User: An exposed leucine sits on a loop of my target, a pyridoxamine 5'-phosphate oxidase family protein from a Chloroflexota bacterium. I want to understand how a 91-residue minibinder fits around it.

Target sequence: MQASSVISAQQLVAGQQEGVLATLSVRHAGWPFASLAPYALDVRGEPLLLLSNLAEHTRNLRADARASLLVQDGGGQAGARLTLLGEVAELTADEAVADARQRYVERHPDTAEYFSVLDFRLYVLHVRAARFIAGYGDMGWLDAAELIATA

Starting binder sequence: GRRLLTAEEALAKVDHLIRAVENAVSDDDQNETERELRRQLRAALRRHKRELRRIPPGDGEAIEAEWERGAREISVIYRKYSAARLANLAR

Model: Every structure and outcome here is a prediction, and none rests on a binding measurement. That leucine is target L54, which meets the binder's third helix. Nearby, target V117, L118 and F120 offer more nonpolar surface, bordered by acidic D110, E113 and D119. The binder covers this area with its first and third helices, while one of its loops reaches target R27. Each candidate carries edits to the binder and is compared with the reference, the best design so far.

User: Can you tell me whether Y78→Q + L86→F improves affinity for the target?

Model: No, predicted affinity drops sharply. On the third helix, binder Y78 lies against target L54, L118 and D119 and hydrogen bonds to S52 and D119, while binder L86 touches target L54. The candidate has no reliable bound pose. Glutamine can hydrogen bond but lacks tyrosine's broad ring, a plausible cause, although the bulkier F86 may contribute.

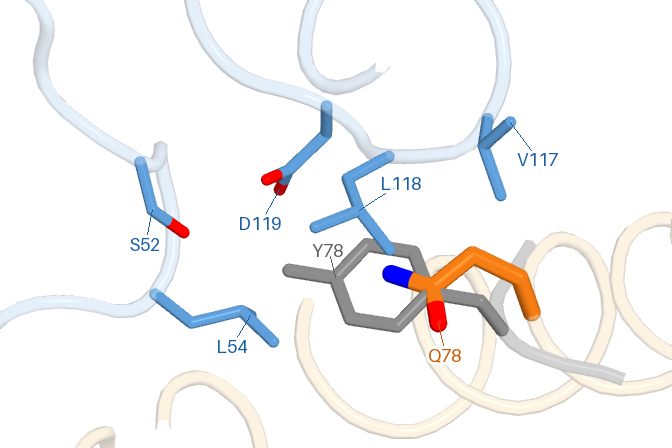
Y78→Q laid onto the reference pose near target S52, L54, V117, L118 and D119, with the old side chain gray, the new one orange and target residues blue. Each close-up shows one of several predicted models, with close polar atoms joined by dashes; a bond that most other predictions lack is treated as absent in the text.

User: Does the L86→H variant retain less affinity than the reference?

Model: Yes, it is predicted to retain far less. Binder L86 rests against target L54, and with histidine there the complex cannot be placed with confidence. The flat, polar ring may fit this spot poorly, but one lost contact hardly explains so large a fall.

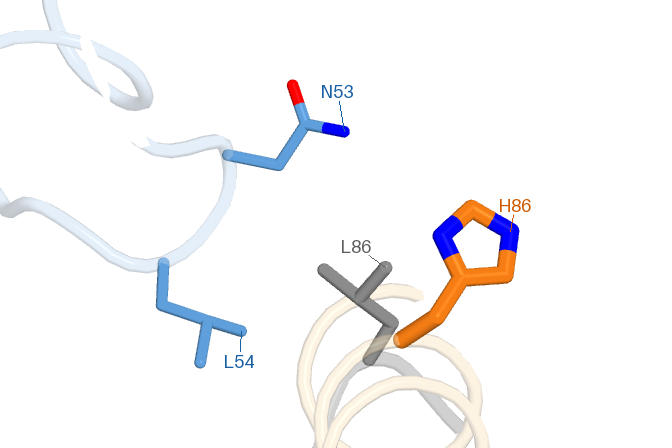
L86→H laid onto the reference pose beside target N53 and L54.

User: Is binding impaired by S75→W + Y78→A?

Model: Yes, severely impaired in the prediction, with no dependable pose. Binder S75, on the third helix, sits against target V117 and hydrogen bonds to its backbone. Tryptophan puts a large ring in that close approach, while alanine removes the ring spanning target L54 and L118. Either change could be enough.

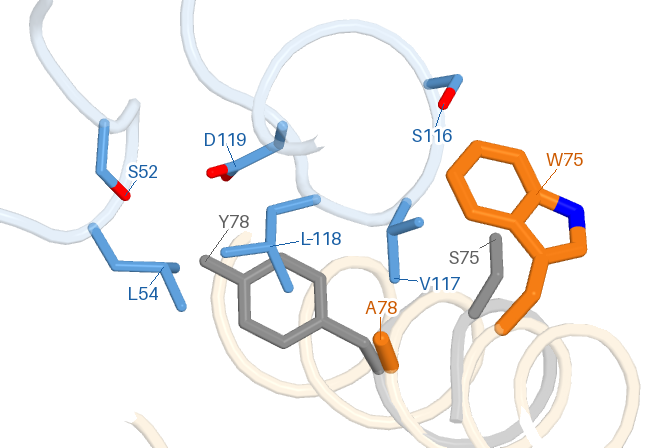
S75→W + Y78→A laid onto the reference pose, with target S52, L54 and S116 through D119.

User: Is binding worse or better with L17→K + A20→Q + D28→E?

Model: Much worse, as modelled, and no convincing complex emerges. On the first helix, binder L17 contacts target Y114, V117 and L118, and binder A20 fits against target Y114 and F120. Lysine and glutamine bring charge and polar bulk to this nonpolar patch. They seem likelier culprits than the loop edit, which keeps the negative charge that pairs with target R27.

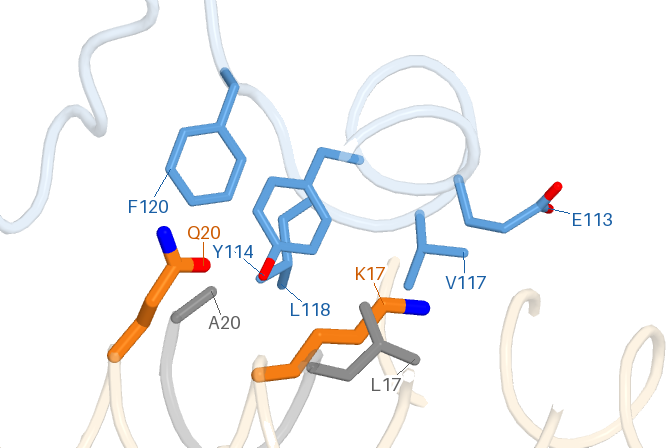
L17→K + A20→Q near target E113, Y114, V117, L118 and F120.

User: Is this binder improved by R19→M + D28→S + Y78→R?

Model: It appears not; predicted binding worsens greatly and the pose becomes uncertain. Binder R19, on the first helix, has no lasting target contact to lose. Serine at 28 cannot form the salt bridge to target R27. Arginine at 78 could in principle pair with target D119, but probably covers the two target leucines less well than tyrosine. These effects cannot be separated here.

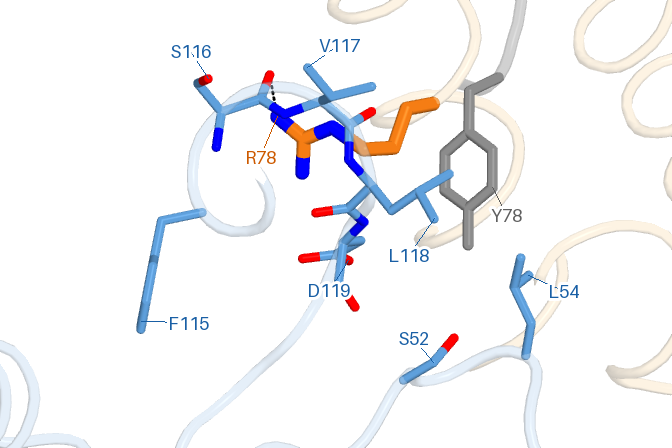
Y78→R with target S52, L54 and F115 through D119.

User: Does H16→N improve affinity?

Model: Yes, predicted affinity improves. Binder H16, on the first helix, touches target D110 and Y114 and hydrogen bonds to D110. The smaller asparagine bonds to the backbone of D110 instead, keeping a backbone hydrogen bond to Y114 but no longer packing against it. Elsewhere, binder V21 reaches target L118, binder R79 forms a salt bridge with target D119, and binder L17 leaves target Y114. This suggests that the helices settle a little differently. The candidate becomes the reference.

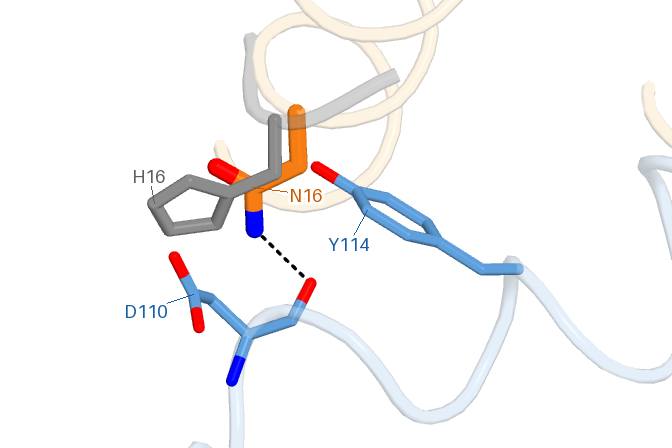
H16→N beside target D110 and Y114.

User: Does the R79→I + Y81→W + L89→F variant retain less affinity than this reference?

Model: Yes, far less is predicted, with no trustworthy pose. All three edits lie on the third helix. Binder R79 hydrogen bonds to the backbone of target S116 and pairs with D119, and isoleucine's side chain can do neither. Binder Y81 leans on target L54 and binder L89 grazes target R59, so larger rings at those positions might also crowd the fit.

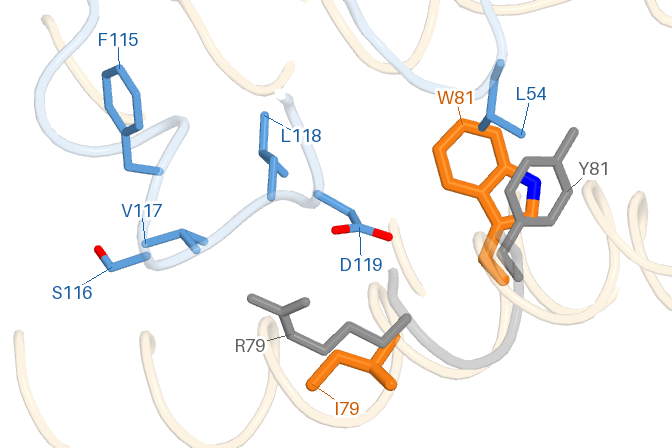
R79→I + Y81→W laid onto the reference pose near target L54 and F115 through D119.

User: Is binding impaired by L17→E?

Model: Yes, it is predicted to be heavily impaired, and no binding mode stands out. Binder L17 nestles against target V117 and L118. Glutamate would bury a charge on those hydrocarbon side chains, close to the acidic target E113. This single edit supports the inference that position 17 needs a nonpolar residue, as the earlier lysine candidate suggests.

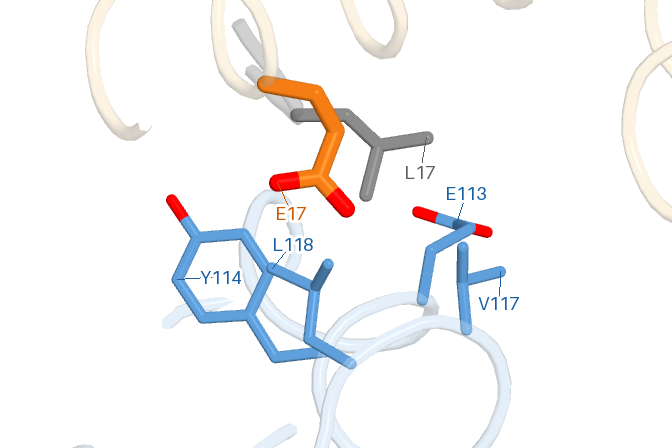
L17→E laid onto the reference pose near target E113, Y114, V117 and L118.

User: Is binding worse or better with W67→K + Y78→H + R79→I?

Model: Far worse by prediction, with the pose unresolved. Binder W67, on the third helix, lies against target E113. Lysine offers that residue an opposite charge but gives up a broad surface. Histidine provides a smaller, more polar ring where binder Y78 covers target L54, L118 and D119, and isoleucine again removes R79's polar links. No one edit can be singled out.

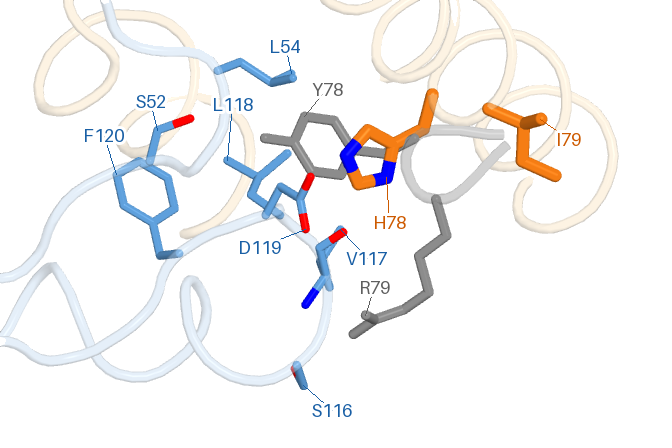
Y78→H + R79→I with target S52, L54 and S116 through F120.

User: Is this binder improved by K13→P?

Model: It appears not; modelled binding worsens drastically. Binder K13 lies along target E113 and forms a salt bridge with it, whereas the proline candidate has no credible pose. Proline removes the charge and also lacks the backbone NH that a helix needs, so distortion of the first helix may matter as much as the lost pairing.

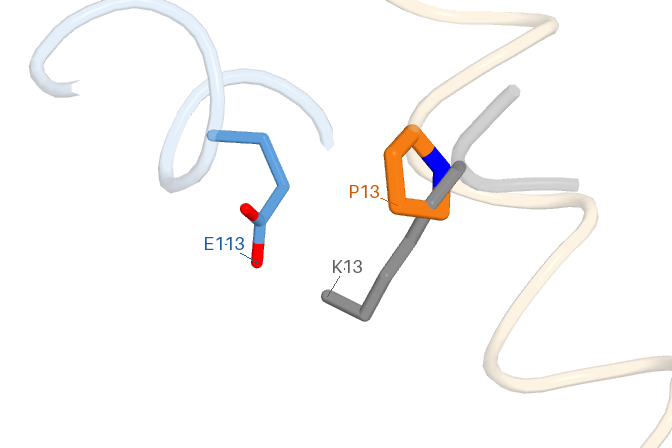
K13→P beside target E113.

User: Can you say whether S75→L improves affinity?

Model: No, computed affinity drops steeply, and the binder has no well-defined placement. Leucine might seem a natural partner for target V117, but binder S75 sits close enough to hydrogen bond with that residue's backbone. Leucine removes the hydroxyl and needs more room. Together with the tryptophan candidate, this suggests a tight spot suited to a small polar side chain.

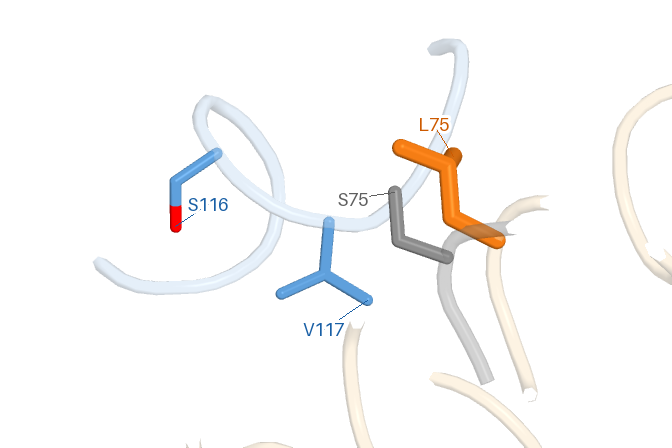
S75→L beside target S116 and V117.

User: Does the R19→E + A24→M + S75→Y variant retain less affinity than the reference?

Model: Yes, much less is expected, and no pose can be trusted. Binder R19 only brushes target D110, but glutamate would set like charges near each other. Binder A24, on the first helix, touches target L54, where methionine may be too long. Tyrosine at 75 adds bulk against target V117, which could suffice given the leucine result.

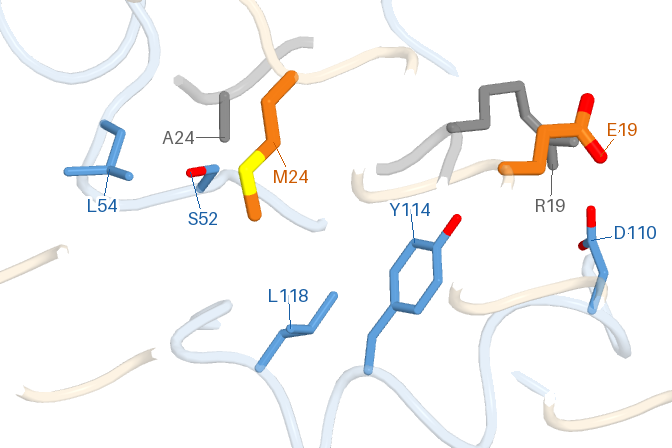
R19→E + A24→M near target S52, L54, D110, Y114 and L118.

User: Is binding impaired by A24→V + R85→H?

Model: Not at all; it is predicted to be enhanced. Valine at 24 keeps alanine's contact with target L54 and also reaches S52. On the third helix, histidine at 85 touches target L54 as arginine does. Binder Y78 recovers a hydrogen bond to target S52 that the reference lacks, while binder V21 loses target L118. Valine may fill a small gap, and histidine may help by reducing positive charge near target R27, so the credit cannot be assigned. Both edits enter the reference.

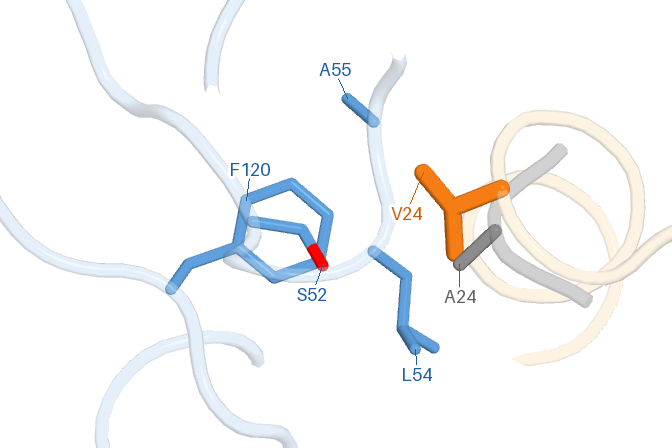
A24→V with target S52, L54, A55 and F120.

User: Is binding worse or better with N16→V + V25→F + L89→Q?

Model: Much worse in the prediction, although a bound pose remains. Valine at 16 touches target D110 and Y114, but both hydrogen bonds seen with asparagine disappear. In the binder's loop, F25 loses valine's faint contact with target L54. Binder Q89 stays against target R59 and adds a hydrogen bond to R62, and binder V21 regains target L118. Those gains do not compensate, and the lost bonds at 16 are a reasonable but unproven cause.

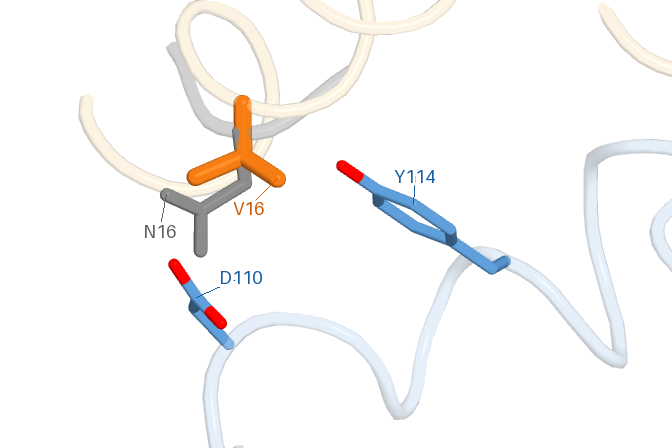
N16→V beside target D110 and Y114.

User: Is this binder improved by A71→G + S75→N + Y78→G?

Model: It appears not; predicted binding worsens greatly. Position 71 only skims target V117 before and after. Binder N75 still touches V117 but lacks serine's bond to its backbone. Glycine at 78 gives up all of tyrosine's contacts with target S52, L54, L118 and D119, merely grazing V117.

The changes spread, too. Binder A20 loses target F120, and binder R79 loses its bonds to the backbone of target S116 and L118, although binder L17 and V21 pick up target Y114 and L118, respectively. Two new glycines may also loosen the third helix.

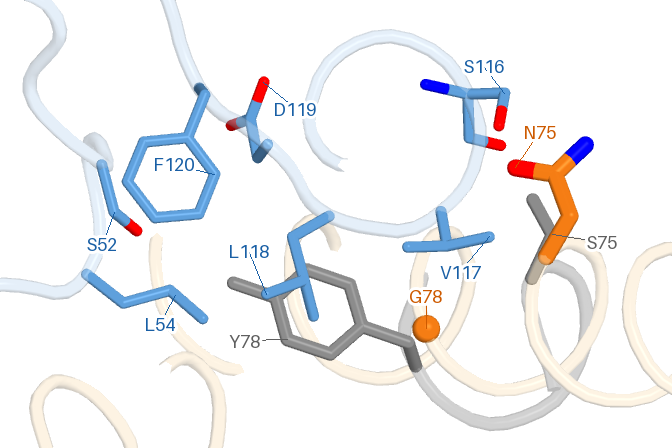
S75→N + Y78→G with target S52, L54 and S116 through F120.

User: Does Q30→E + N31→T + S82→V improve affinity?

Model: Yes, modelled affinity improves. Binder positions 30 and 31 lie in a loop and make no lasting target contact before or after. On the third helix, binder S82 touches target L54 and hydrogen bonds to D119, while valine gives up that bond and packs against both. Better nonpolar coverage of L54 is a plausible explanation, though the loop edits could act indirectly. All three carry forward into the reference.

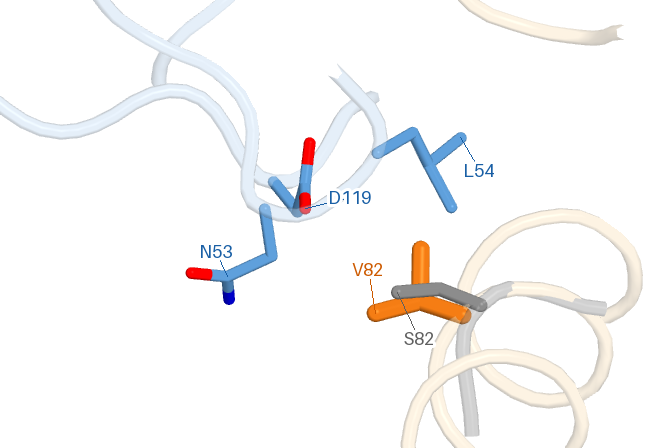
S82→V near target N53, L54 and D119.

User: Does the V82→I + L89→V variant retain less affinity than the reference?

Model: Yes, it is predicted to retain less. Binder I82 meets the same target residues as valine, L54 and D119, and binder V89 still touches target R59. However, binder L86 loses the contact it has in the reference with target N53. Isoleucine's extra carbon might nudge the helix away, or the shorter V89 might support it less well. The contacts do not settle which.

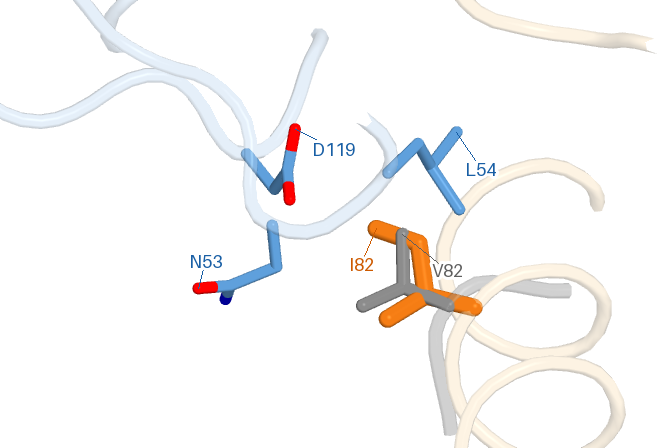
V82→I near target N53, L54 and D119.

User: Is binding impaired by L86→E?

Model: No, predicted binding is preserved at about the same level. Binder E86 trades leucine's contact with target N53 for a salt bridge with target R62, and the exchange seems to balance out. The earlier histidine result, in a different background, therefore cannot mean that this position must be nonpolar. The reference keeps leucine.

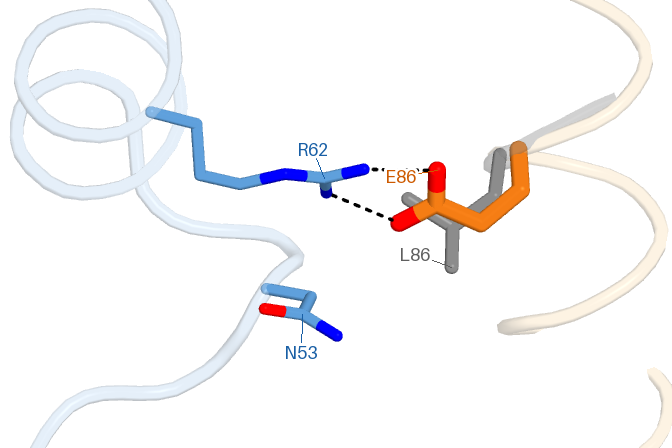
L86→E with target N53 and R62.

User: Which design comes out best overall?

Model: The one carrying H16→N + A24→V + Q30→E + N31→T + S82→V + R85→H. It is predicted to bind far better than the starting design, with a confidently modelled interface.

Final binder sequence: GRRLLTAEEALAKVDNLIRAVENVVSDDDETETERELRRQLRAALRRHKRELRRIPPGDGEAIEAEWERGAREISVIYRKYVAAHLANLAR

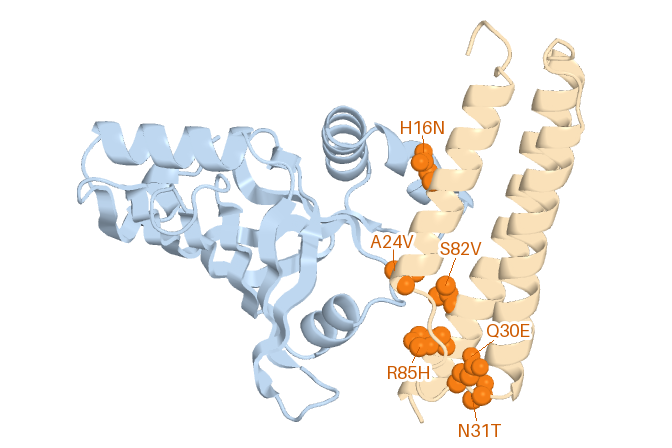
The whole final complex, with the target pale blue, the binder pale orange and side chains that differ from the start shown as orange spheres.

User: What does this target want from a binder?

Model: The predictions favor close nonpolar packing edged by hydrogen bonds. Target L54 is surrounded by binder V24, Y78, Y81, V82 and H85, with compact valines at 24 and 82 both arriving in combined edits. Binder Y78 also spans to target L118 and bonds to S52 and D119. Every candidate replacing it fares far worse, though each has other edits too. Target V117 and L118 suit a nonpolar binder L17, while target Y114 and F120 accommodate the small binder A20.

Around that core, the predictions favor asparagine at binder position 16 for the backbone of target D110, and serine at 75 for the backbone of target V117. The best design also keeps binder R79 bonded to the target backbone, K13 paired with target E113, and D29 paired with target R27. Binder position 86 accepts leucine or glutamate. The changes to avoid, as modelled, are charge at 17, bulk at 75, proline at 13, histidine at 86 and, probably, loss of the tyrosine at 78.